A binder for this site on a DUF4259 domain-containing protein from Chitinophagaceae faces a surface crowded with aspartate and glutamate. Carboxylates are well hydrated, so covering them costs energy that new interactions must repay. All structures and binding outcomes here are computational predictions, not measurements, and await experimental testing.

Target sequence: MGTWGYNYFENDAAFDYMDDIEETDDPVDMIEDIFDEATGSESLDADTGSAAIVAAAYVDRQLNGTRYSEAGDEELLPIDSFFDRNPDVDLAPYRAPAVAALRNVLGEASELRAEWSEKERDFAAWQATIEALIGRLDNAQSPLRSV

Starting minibinder, 94 residues: HRKLTPSEAELKAAKKQALRAARALKRSGDVTPTIHFNRKALVTVSVAGKNFTPEAKAQIREALVVHERFEPRSEAEREFKEHSLVVFREIVAQ

Folding the sequences together gives this model.
Amino acid sequence: MGTWGYNYFENDAAFDYMDDIEETDDPVDMIEDIFDEATGSESLDADTGSAAIVAAAYVDRQLNGTRYSEAGDEELLPIDSFFDRNPDVDLAPYRAPAVAALRNVLGEASELRAEWSEKERDFAAWQATIEALIGRLDNAQSPLRSV
Amino acid sequence: HRKLTPSEAELKAAKKQALRAARALKRSGDVTPTIHFNRKALVTVSVAGKNFTPEAKAQIREALVVHERFEPRSEAEREFKEHSLVVFREIVAQ
């Protein structure tokens, strides 16, 4: 399983899950299921953790307009265009489940956390990336939001 | 979400490995691979490059295992398998 960075999509499991979201007939059910799995297990495996991060990014995209693609980076266009292409999908009810799942990803039962904790330089950066996502979800109505 | 039949699961695994391989090639070389996706039907991979990393070649070998086992059930699936195998075998031979 390839991992090339600590950011939300810098691994194969994250891209696999994004591809699954593009293919499914019911992305809301898929995203609900991953949050349930991330919070309902005594042990949270790394692939489930990676998928939960991506699912939370979709919630963040819809609620906050966070852009995940950069200029010239077509691989992340699917998340940024998703709600324009799927206007009936509503993930607003899943803000709190997303935060709960991300806190478990940072928790002691998380295999993904255990793997990153062995990488002294990158561990704090990985945690900060997840905490930033939690922060955006907790503040879904930014005071600086453009109108 | 609906559970996949064994045939659907086999095709999904082949598509997944082709996509992983394409992304690994994009990250890996001194040259830019050209990767073509047919999102409607099947993944098509074309590569114009060399000097791929051992890590990228390992992912291509995984894709080979999946594609060699994959039993196509249509002309389109057979063409997908044949094109993918040609490309993947050429890469690992470098």

Each mutant was made from, and compared with, the best design so far, called the template. All changes were in the binder.

## Mutant 1

Lys16→Ile and Arg23→Lys altered the first helix, where Lys16 lay against target Asp16, and Arg23 touched target Phe15 and paired with Asp19. The mutant was likely a far poorer binder than the template. No reliable pose emerged. Lysine retained the charge at 23, but perhaps could not replace arginine's flat guanidinium group.

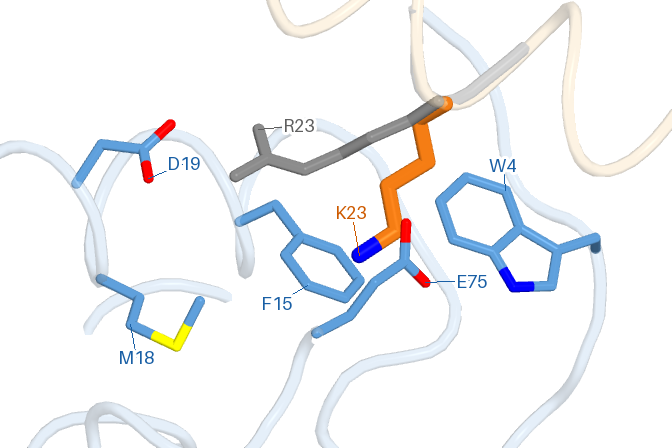
Arg23→Lys overlaid on the template's pose, old side chain gray and new orange, with target residues including Phe15 and Asp19 blue. Here and below, any dashes link polar atoms that lie close in one sampled model; the discussion ignores those that don't recur across predictions.

## Mutant 2

Leu19→Ala shortened a residue resting on target Asp19, while Arg23→Phe replaced that aspartate's salt-bridge partner. Introducing them lowered predicted affinity and left the binder's placement uncertain. Phenylalanine might suit target Phe15, but cannot neutralize a carboxylate.

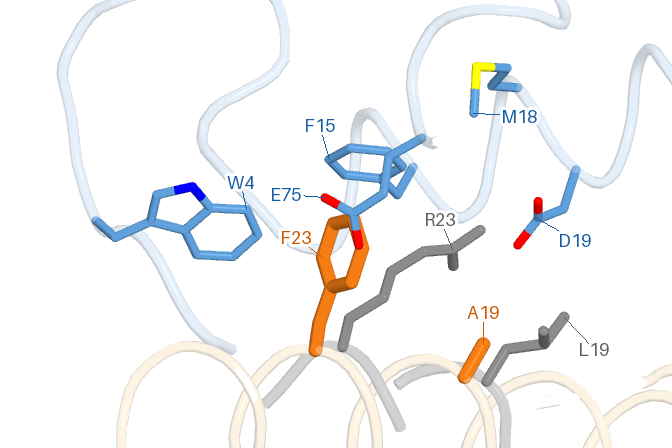
Arg23→Phe and Leu19→Ala overlaid on the template's pose, near target Phe15 and Asp19.

## Mutant 3

Lys16→His changed the residue against target Asp16, and Phe37→Arg a strand residue without steady target contact. According to the prediction, they made the binder better at holding the target. In a shifted pose, His16 hydrogen-bonded to the target's Asp16 backbone and to Asp20, Arg37 paired with target Asp19, and binder Lys12 packed against target Asp20. Either new polar partner could explain the gain, and both were carried forward.

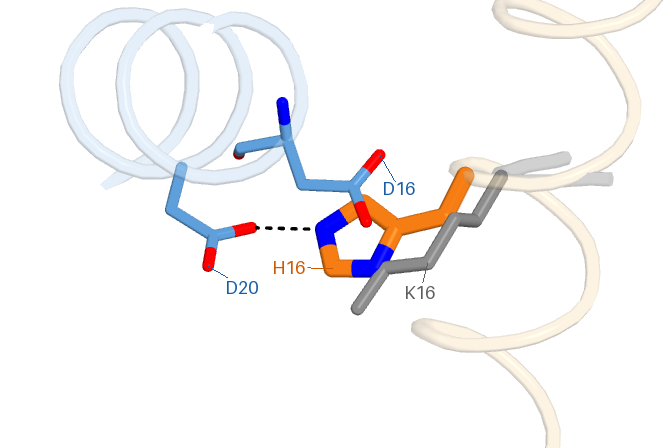
Lys16→His with target Asp16 and Asp20.

## Mutant 4

His16→Phe removed histidine's hydrogen-bonding groups, and Gln59→His replaced a second-helix residue that had lost its initial bond to target Asp12. The modelled result was a large loss of binding, with no dependable pose. A nonpolar ring at 16 probably left the aspartates uncompensated.

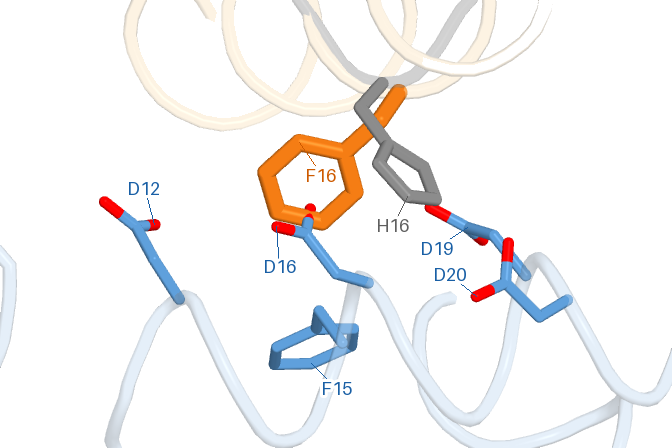
His16→Phe overlaid on the template's pose, near target Asp16 and Asp20.

## Mutant 5

Arg2→Leu changed a loop residue lacking steady target contact, and Leu19→Phe enlarged the side chain against target Asp19. Computed affinity decreased sharply, and the complex could not be modelled convincingly. Crowding at 19 or the lost positive charge might have been responsible.

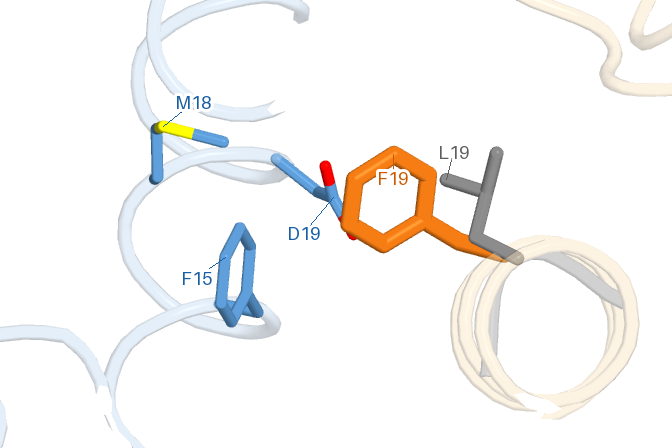
Leu19→Phe overlaid on the template's pose, near target Phe15, Met18 and Asp19.

## Mutant 6

Lys12→Leu replaced the salt-bridge partner of target Asp20, and Ala41→Leu a strand residue touching target Glu23. This was likely a poorer binder. The pose moved, bringing Leu12 against target Glu23 and leaving Leu41 without steady contact. Binder Lys26 and Arg39 gained bridges to target Asp73 and Glu75, respectively, but these apparently did not offset the contacts lost by binder His16, Leu19 and Arg37.

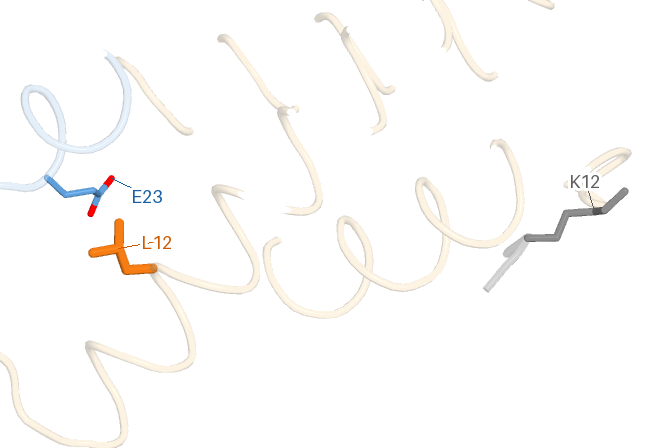
Lys12→Leu with target Glu23, the template overlaid on the new pose.

## Mutant 7

Lys12→Val again removed the partner of target Asp20, while Arg27→Thr shortened the residue lying on target Trp4. Introducing them greatly lowered expected affinity, and no credible pose was found. Both replacements presumably lacked the necessary reach and charge.

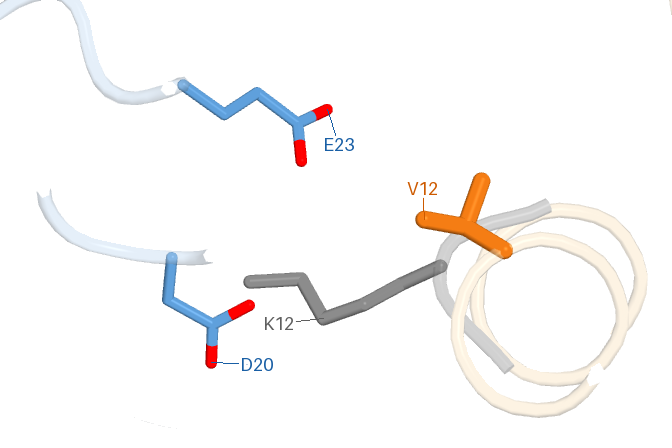
Lys12→Val overlaid on the template's pose, near target Asp20 and Glu23.

## Mutant 8

His16→Lys restored the original residue beside target Asp16 and Asp20, and Gln59→Glu charged a position without steady contact. According to the prediction, this binder was worse at holding the target. Lys16 touched target Asp16 without histidine's hydrogen bonds, binder Lys12 lost its packing on target Asp20, and Glu59 approached target Asp12, probably repelling it.

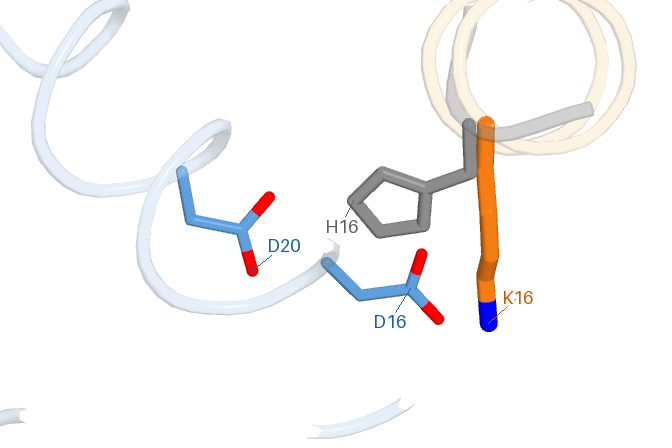
His16→Lys with target Asp16 and Asp20.

## Mutant 9

Ser7→Ala and Gln59→Tyr changed two helical residues, neither in steady contact with the target. The computed result was an improvement in binding, and both entered the template. Ala7 made no lasting contact, whereas Tyr59 packed against target Asp12 and hydrogen-bonded to it. Tyrosine's reach and hydroxyl plausibly helped, although alanine might also have stabilized the helix.

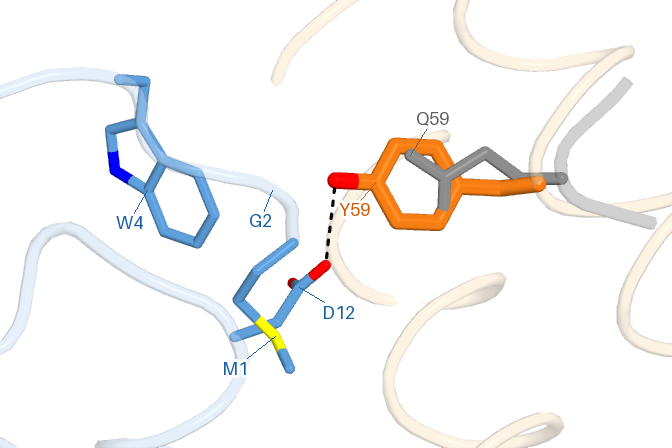
Gln59→Tyr with target Met1, Gly2, Trp4 and Asp12.

## Mutant 10

Arg23→Ala removed a side chain touching target Phe15, Asp19 and Glu75, and Arg27→Met replaced the one on target Trp4. Predicted affinity fell steeply, leaving no trustworthy pose. Both arginines may have offered cation–π attraction to the aromatic rings, which neutral residues cannot supply.

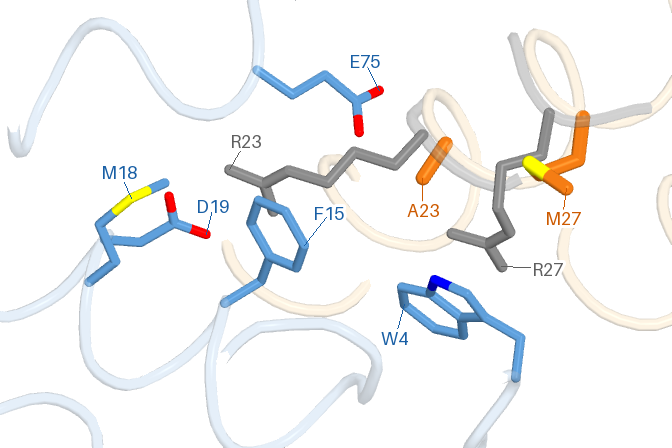
Arg23→Ala and Arg27→Met overlaid on the template's pose, near target Trp4, Phe15 and Asp19.

## Mutant 11

His16→Arg changed the partner of target Asp16 and Asp20, and Tyr59→Glu that of target Asp12. The mutant was likely a much poorer binder. Arg16 formed salt bridges with both its aspartates, but Glu59 brought like charge near target Asp12, and binder Lys12 again lost packing. Repulsion and the missing tyrosine may have outweighed the bridges, so arginine itself could not be judged.

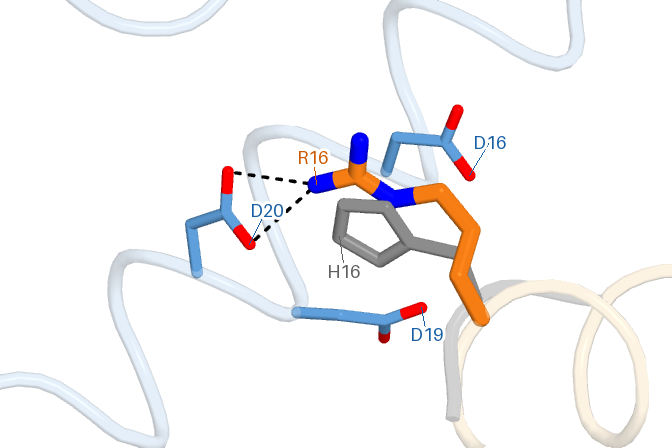
His16→Arg with target Asp16, Asp19 and Asp20.

## Mutant 12

Ala13→Glu in the first helix and Ser84→Ile in the third replaced residues with no steady target contact. Introducing them raised predicted affinity, and both were retained. Neither new residue engaged the target, so the contacts did not explain the gain.

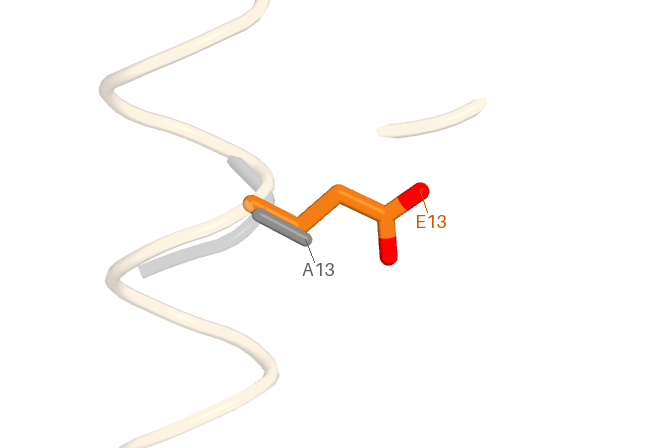
Ala13→Glu, with no target residue near enough to show.

## Mutant 13

His1→Asn changed the terminal residue, then against target Asp33, and Arg27→Trp the neighbor of target Trp4. According to the prediction, the binder became far worse at holding the target. Its position was unresolved. As with threonine and methionine, losing the charge at 27 was a possible cause.

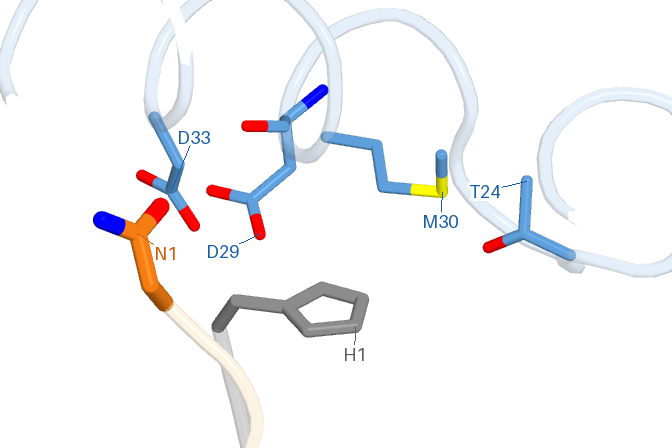
His1→Asn overlaid on the template's pose, near target Asp29 and Asp33.

## Mutant 14

Lys12→Glu reversed the charge facing target Asp20, and Arg23→Gln neutralized a residue by then bridging target Asp19 and Glu75. A large loss of binding was expected, and no convincing complex was obtained. The changes probably sacrificed those salt bridges while adding repulsion.

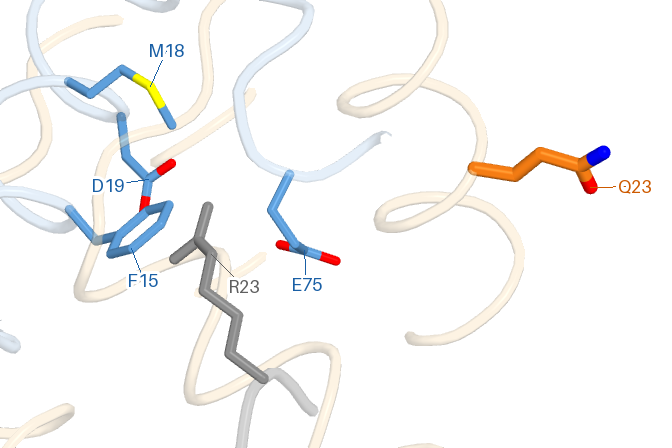
Arg23→Gln overlaid on the template's pose, near target Phe15, Asp19 and Glu75.

## Mutant 15

Pro33→Val in the first strand and Arg69→Lys in the second helix replaced residues without steady target contacts. Computed affinity increased, and both were kept. Neither replacement made a lasting contact, leaving the gain unexplained at the interface.

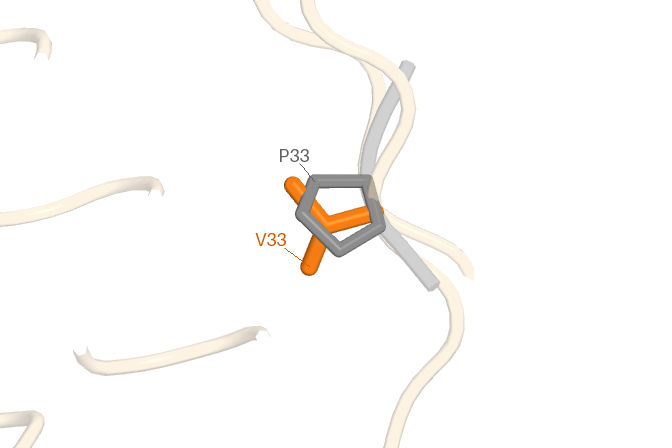
Pro33→Val, with no target residue within drawing range.

## The resulting design

Mutant 15 was the best design, with a confidently modelled interface and predicted binding far better than at the start. It carried Ser7→Ala, Ala13→Glu, Lys16→His, Pro33→Val, Phe37→Arg, Gln59→Tyr, Arg69→Lys and Ser84→Ile.

Final sequence: HRKLTPAEAELKEAKHQALRAARALKRSGDVTVTIHRNRKALVTVSVAGKNFTPEAKAYIREALVVHEKFEPRSEAEREFKEHILVVFREIVAQ

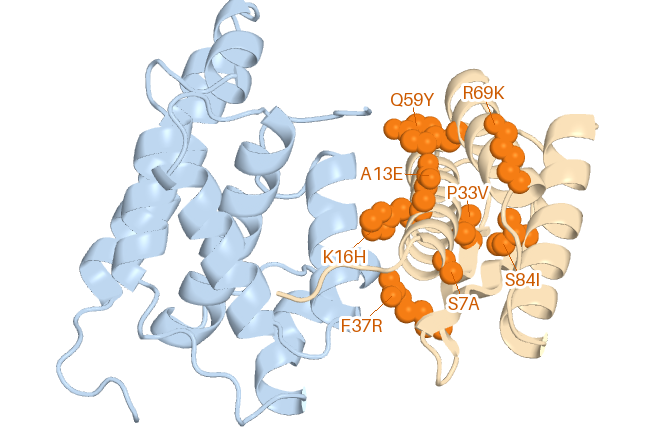
The final complex, target pale blue and binder pale orange, with changed side chains as orange spheres.

Because changes came in pairs, individual preferences remained inferences. The predictions favored long, positive binder side chains: Lys12 at target Asp20, Arg23 across target Phe15, Asp19 and Glu75, Arg27 on target Trp4, and Arg37 at target Asp19 and Glu23. Binder Lys15, Arg20 and Lys26 supplied further salt bridges but were never varied. Polar rings were favored at binder positions 16 and 59, histidine facing target Asp20 and tyrosine facing target Asp12, while binder His1, Leu19 and Ala41 appeared best left in place. The predictions argued against replacing Arg23, even with lysine, against nonpolar residues at binder positions 12 and 16, and against glutamate at 12 or 59, where it would face the target's own carboxylates.